# Nanobody mutations at an interface with YunG

The target is YunG, from Gammaproteobacteria: MKPSIDDVLKALQESWSLESTEEPENWTPSNPSRGQCGISSLIINDYFGGKLVLWKVFLRGEQVGFHYSNELPGGTPFDSTGDQFWESEELKEPSPFERPDKPPKNGAERYLNLSNLVRSKLENYRAEVKVST

The starting nanobody, numbered sequentially rather than by an antibody scheme: EVQLVESGGGVVQPGGSLRLSCAASGFTSSWGKMYWYRQAAGIERELIASITMYGIKQYADSVKGRFTISRDNSENTMYLQMNSLRAEDTGLYYCVKYLPFFSYKSQNRYVWGQGTLVTVSS

Here is the predicted structure of the unmutated complex.
Amino acid sequence: MKPSIDDVLKALQESWSLESTEEPENWTPSNPSRGQCGISSLIINDYFGGKLVLWKVFLRGEQVGFHYSNELPGGTPFDSTGDQFWESEELKEPSPFERPDKPPKNGAERYLNLSNLVRSKLENYRAEVKVST
Amino acid sequence: EVQLVESGGGVVQPGGSLRLSCAASGFTSSWGKMYWYRQAAGIERELIASITMYGIKQYADSVKGRFTISRDNSENTMYLQMNSLRAEDTGLYYCVKYLPFFSYKSQNRYVWGQGTLVTVSS
Repeated sequence: MKPSIDDVLKALQESWSLESTEEPENWTPSNPSRGQCGISSLIINDYFGGKLVLWKVFLRGEQVGFHYSNELPGGTPFDSTGDQFWESEELKEPSPFERPDKPPKNGAERYLNLSNLVRSKLENYRAEVKVST
Repeated sequence: EVQLVESGGGVVQPGGSLRLSCAASGFTSSWGKMYWYRQAAGIERELIASITMYGIKQYADSVKGRFTISRDNSENTMYLQMNSLRAEDTGLYYCVKYLPFFSYKSQNRYVWGQGTLVTVSS
């Protein structure tokens, strides 16, 4: 059973929380994607394949961090968490790369927990459709 | 293509109210975060409100308490209720939607409407 990208994005957006963010001090319910880009990009890759994309994040001309997004099979760029950035933050220098064969060094527990929530949400969406028909 | 069409702008007296609408059309997800921006003459665009697909809202301090953003995901429509309008609220109001799909060539992650004019004058 293959979920659509829209279903996975919905499941991610419904599952992001203070527990899944790597930036708990900057996370708010009104910006739920903040700090979620690493593990969210892995989950998108789990379902759809393709490449990961590394970006540099700049604030007032100074690099302040990194950001992850996806390049789907066929080369289409996709960024489930790019809306997290405030207007003064700029993303530059995208660098696509193959997903490493090993688990993430940081945030492995957050990745597994978010992945389980996403899978659970996707299963519920299927159950709701069957009940409605 | 995703298109955004604003409506509801007009001329109103100070202290009055207006309700703006933004209709989204095209073959994109309804799930993207949506925004209202405004631009007065000679000034840079200002983000005034945003709303997630869950209905989680943010406001600029300049409009907090006076403006209310809402969205109807089933109709792919966003609204801005503007109360207690002031002369400084005069400007062109844009609807904006974030696109998770984008192009490196354009680097355009957002779709902008053409805007609807709000004029607050006595």

All structures and changes in binding described here are computed predictions, not measurements.

## Round 1: R109K

The binder's R109, in CDR3, lies against target W55 and forms a salt bridge with target D79. Replacing it with lysine is predicted to destabilize the complex. The variant has no reliable pose, so its contacts are unknown. Since lysine keeps the positive charge, the site may also need arginine's reach or its flat guanidinium group. The starting design remains the running best.

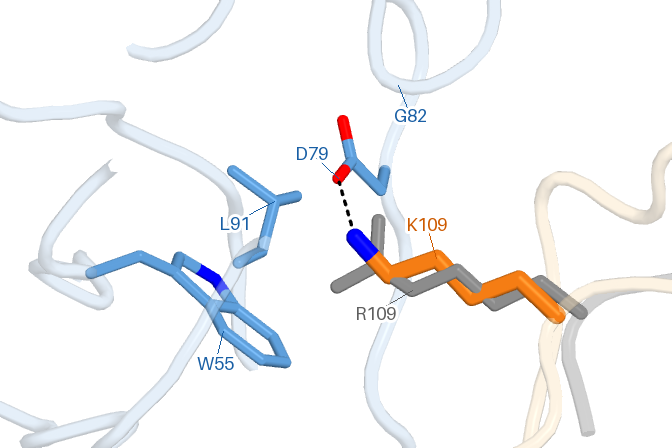
R109K near target W55 and D79, with the old side chain gray, the new one orange and target residues blue. Each close-up shows one of several predicted models, with close polar atoms joined by dashes; the text counts only contacts that most of the models share.

## Round 2: Y98R

Y98, in CDR3, hydrogen bonds to the backbone of target D79 and G82 and rests on G82 and D83. Arginine here ranks lower and is dropped. The calculation cannot place this variant with confidence. A rigid ring probably presents a hydrogen-bonding group to this stretch of backbone better than a flexible chain does.

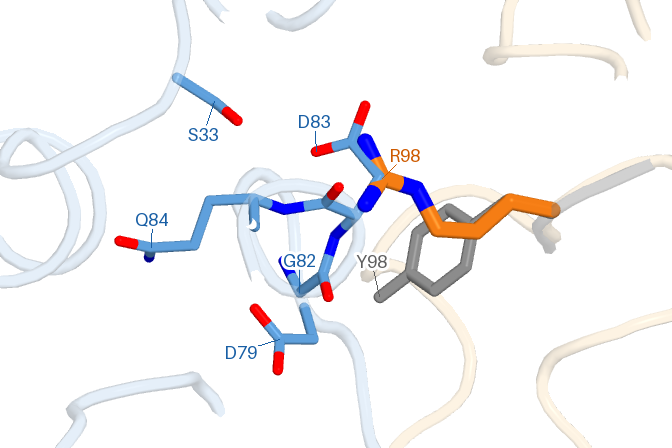
Y98R, overlaid on the earlier pose, with target D79, G82 and D83.

## Round 3: F102L

The ring of CDR3 residue F102 sits among target W55, P77, F78 and D79. Mutation to leucine is disfavored by the calculation, and F102 stays. No dependable pose emerges, but the result suggests that hydrophobicity alone cannot replace a broad aromatic face.

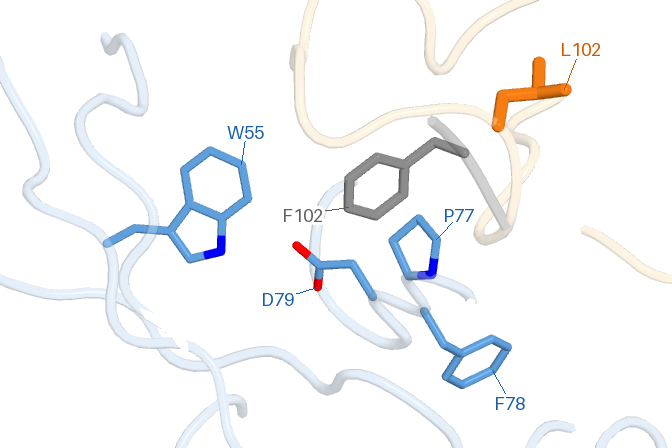
F102L among target W55, P77, F78 and D79.

## Round 4: F102K

The same phenylalanine, on its largely nonpolar patch of target, now becomes lysine. Computed binding goes down, leaving the starting design in place. The pose is again uncertain. Lysine presumably forfeits the ring's packing and brings a charge that is costly to remove from water.

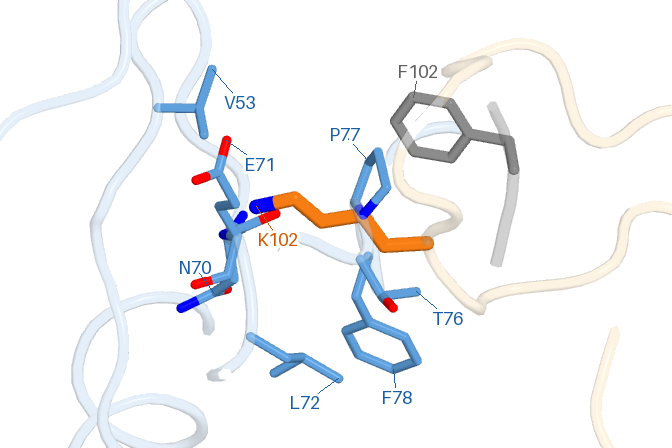
F102K, overlaid on the earlier pose, with target residues including V53, E71, P77 and F78.

## Round 5: W31Y

In CDR1, W31 touches D6 and K10 on a target helix, while its backbone hydrogen bonds to target Q13. Tyrosine is predicted to stabilize the complex and enters the running best. Y31 keeps these contacts and also reaches target L9, and elsewhere binder Y104 gains a hydrogen bond to target E71. The smaller ring may settle more closely against the helix.

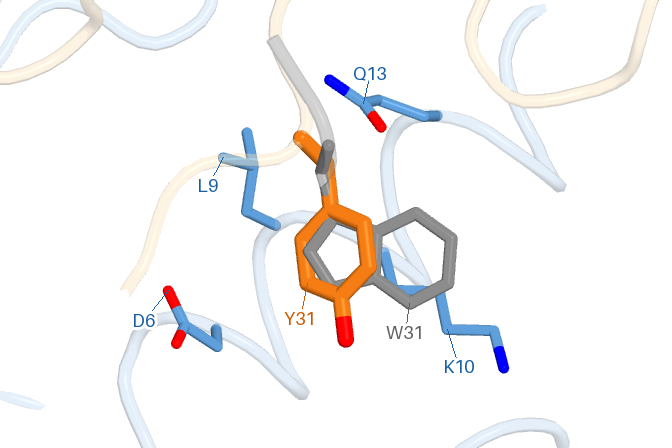
W31Y beside target D6, L9, K10 and Q13.

## Round 6: Y54I

Y54, in CDR2, lies against target Q13 and E14 and hydrogen bonds to the Q13 backbone. The isoleucine variant ranks higher and is carried forward. I54 covers the same residues without that bond. Binder M53 now meets target L9, while binder Y31 loses its backbone bond to Q13. A compact, branched side chain may suit this part of the helix, though the mixed contact changes do not clearly explain the gain.

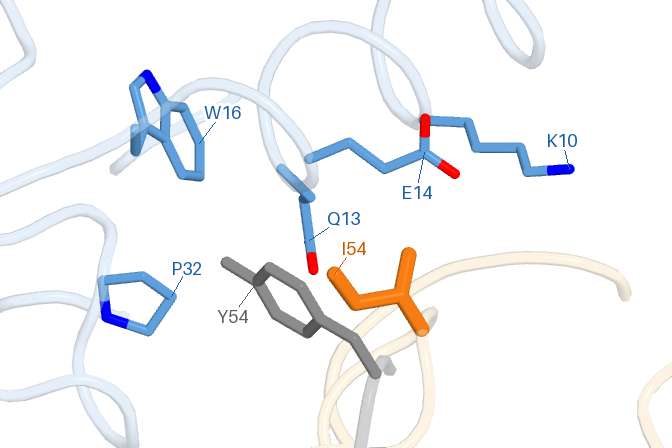
Y54I with target Q13, E14 and their neighbors.

## Round 7: Y35F

Y35, in CDR1, only grazes target D83. Removing its hydroxyl by mutation to phenylalanine is predicted to be harmless but brings no advantage, so the running best keeps tyrosine. F35 has no lasting contact with the target, and binder M53 leaves target L9. The hydroxyl appears to contribute little.

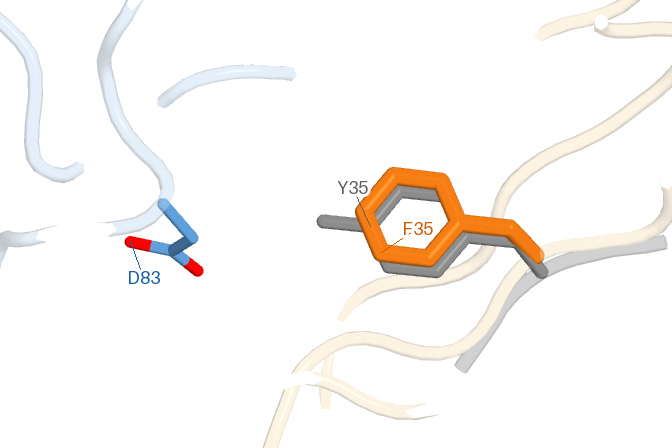
Y35F and target D83.

## Round 8: R109P

Binder R109, still resting on target W55 and paired with D79, is changed to proline. The mutation is predicted to be harmful and is set aside. P109 does not engage the target consistently. Binder Y31 regains its backbone bond to target Q13, but binder M53, F102 and Y104 lose their links to target L9, F78 and E71, respectively. Beyond removing the salt bridge, proline may distort CDR3.

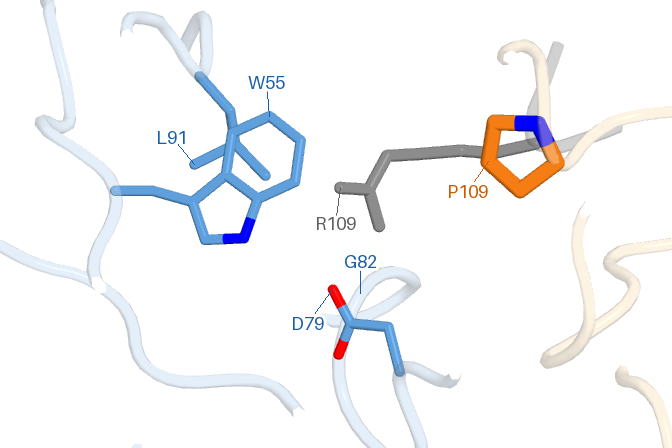
R109P with target W55, D79, G82 and L91.

## Round 9: Q107N

Q107, in CDR3, makes no persistent contact with the target. Shortening it to asparagine is favored by the calculation, and the variant becomes the running best. N107 lies against target W55, although binder M53 loses touch with target L9. The shorter amide may fit more easily beside the tryptophan ring.

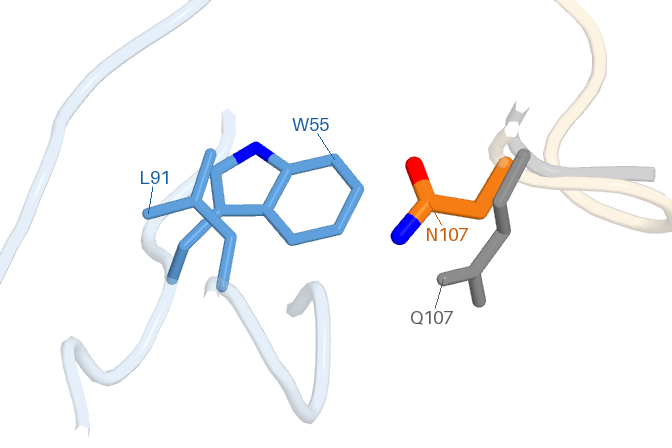
Q107N near target W55 and L91.

## Round 10: Q58N

Q58, in CDR2, touches and hydrogen bonds to S30 in a target loop. With asparagine in its place, computed binding is about the same, and Q58 is retained. N58 still touches target S30 but loses the hydrogen bond. That bond seems to be worth little, perhaps because water can substitute for it.

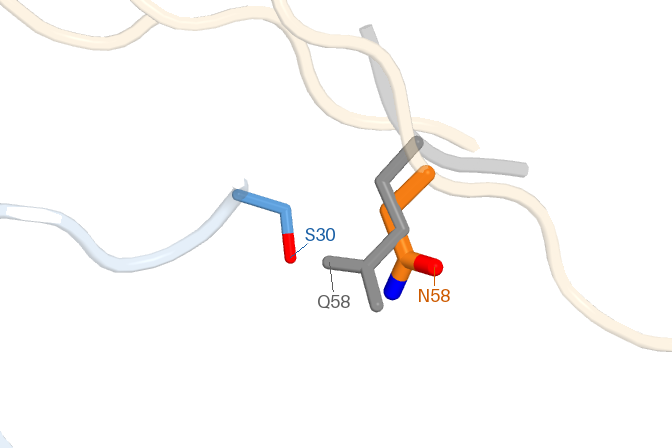
Q58N and target S30.

## Round 11: R109L

In the running best, R109 contacts target D79 and maintains its salt bridge. Leucine at this position ranks far lower and is rejected. L109 finds no steady partner, binder Y104 loses its bond to target E71, and binder N107 comes away from target W55. Together with lysine and proline, this suggests that arginine's particular pairing with D79 helps seat the surrounding loop.

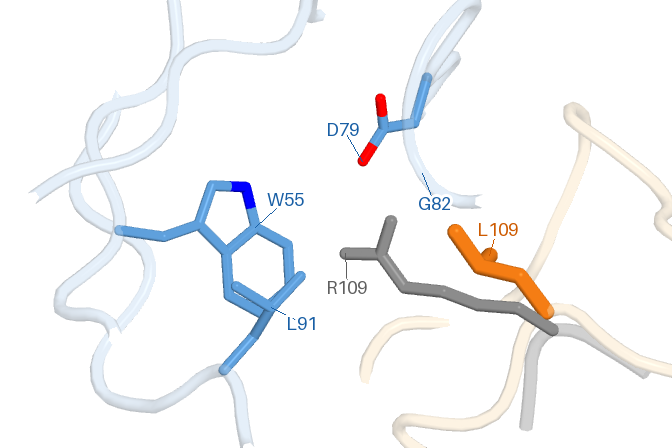
R109L with target W55, D79, G82 and L91.

## Round 12: P100R

P100, in CDR3, nestles against target L9 and F78, and its backbone hydrogen bonds to that of target D79. Mutation to arginine is predicted to destabilize the complex severely, so proline stays. There is no trustworthy pose to inspect. Proline plausibly shapes the loop for backbone pairing while filling a nonpolar space ill suited to a long, charged side chain.

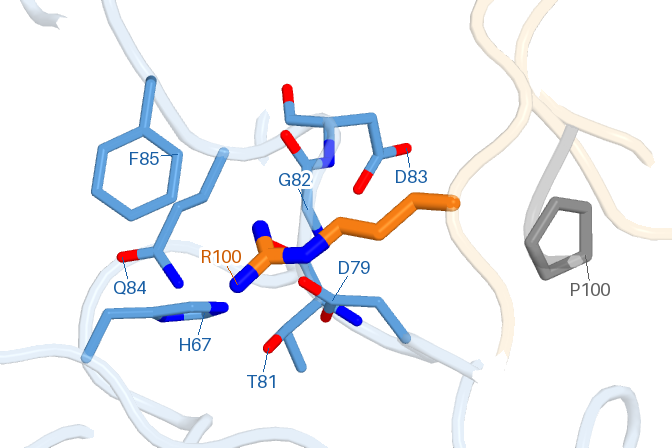
P100R, overlaid on the earlier pose, with target residues including H67, D79, G82 and F85.

## Round 13: Y31H

Binder Y31 at this stage rests on target D6 and L9. Histidine ranks about level with it, and the running best is unchanged. H31 touches target D6, L9 and K10, hydrogen bonds to the D6 backbone, and bonds through its own backbone to Q13. The added contacts bring no clear predicted gain. Both smaller rings reach L9, unlike tryptophan, which may be what matters.

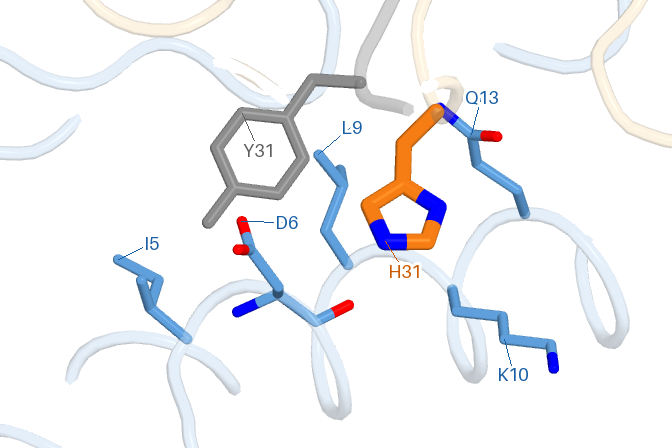
Y31H beside target D6, L9, K10 and Q13.

## Round 14: M53D

M53, in CDR2, leans on target K10 and Q13. Changing it to aspartate is predicted to be roughly neutral, and the mutation is not kept. D53 touches Q13 and hydrogen bonds to it but gives up K10, forming no salt bridge despite their opposite charges. The new bond may simply offset the lost packing.

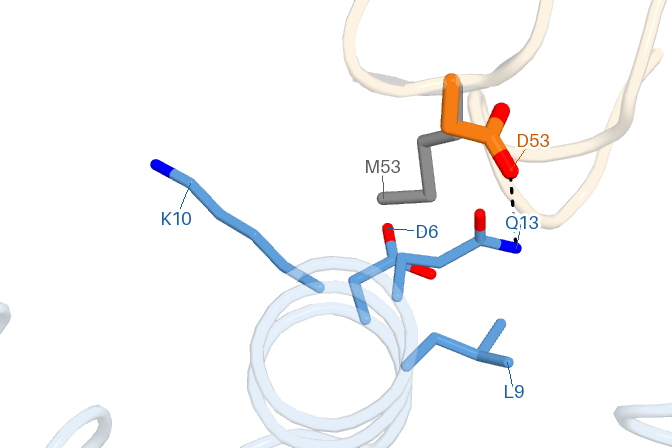
M53D near target K10 and Q13.

## Round 15: F102K

Lysine is tried again at binder F102, which in the present running best still meets target W55, P77, F78 and D79. Computed binding falls sharply, and phenylalanine remains. K102 merely brushes P77, while binder I54, F101 and Y104 lose their links to target E14, L72 and E71, respectively. Losses as far away as CDR2 suggest that the ring helps position the whole nanobody.

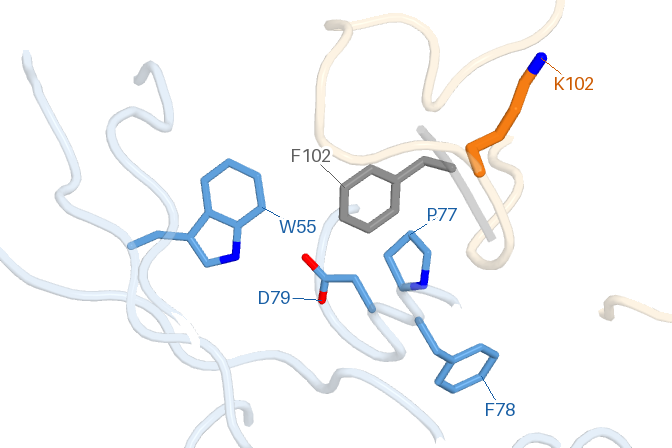
F102K among target W55, P77, F78 and D79.

## Round 16: M53G

Binder M53, still against target K10 and Q13, loses its side chain by mutation to glycine. The change is strongly favored by the calculation and joins the running best. The backbones of binder G53, I54 and Y31 all gain hydrogen bonds to target Q13, and that of binder S30 gains one to target D6. Binder T52 parts from target S30, and binder F101 from target L72. Glycine probably allows a closer approach to the helix, or a backbone shape, that neither methionine nor aspartate permits.

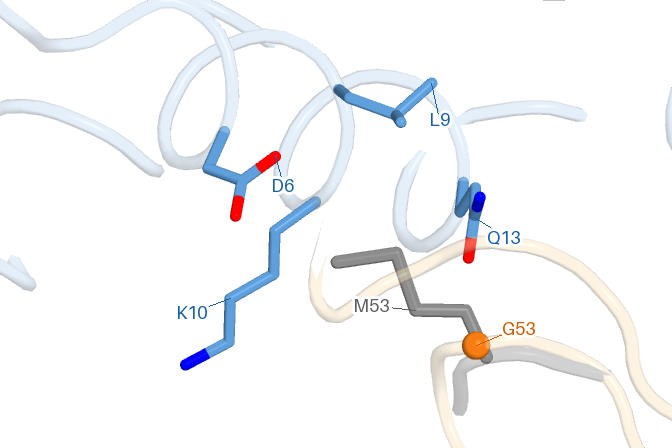
M53G with target D6, L9, K10 and Q13.

## The design with W31Y, M53G, Y54I and Q107N

The overall best design ranks far higher than the start in predicted binding, and its interface is modelled with confidence.

Its sequence is: EVQLVESGGGVVQPGGSLRLSCAASGFTSSYGKMYWYRQAAGIERELIASITGIGIKQYADSVKGRFTISRDNSENTMYLQMNSLRAEDTGLYYCVKYLPFFSYKSNNRYVWGQGTLVTVSS

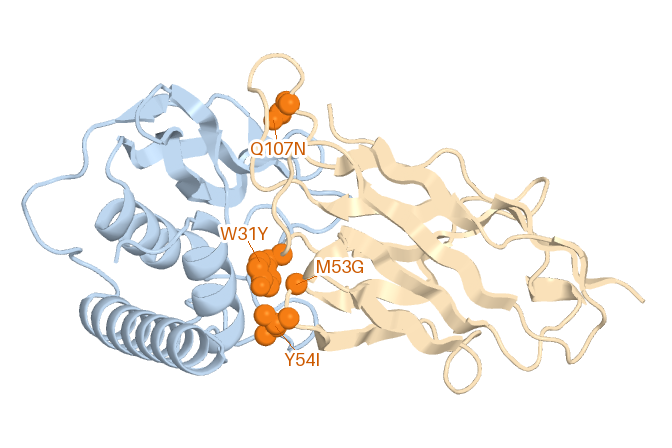
The final complex, with the target pale blue, the binder pale orange and side chains that differ from the start as orange spheres.

## What YunG wants from a binder

The predictions favor a CDR3 anchored on target W55 and the stretch from P77 to D83. In the binder, this means tyrosine at 98 to bond with target backbone, proline at 100 against target L9 and F78, phenylalanine at 102 on the nonpolar patch, and arginine at 109 to pair with target D79. Binder F101 and Y104 extend this surface but are not tested. Asparagine is preferred to glutamine at 107, although its contact with W55 does not persist in the final model.

Along the target helix from D6 to E14, the predictions favor less bulk in the binder: tyrosine or histidine at 31, isoleucine at 54 and especially glycine at 53, with backbone hydrogen bonds converging on target Q13. Binder positions 35 and 58 tolerate the conservative changes tried.

The calculation disfavors long, positively charged side chains at binder positions 98, 100 and 102, leucine in place of the ring at 102, and every tested replacement of R109, even one that keeps its charge.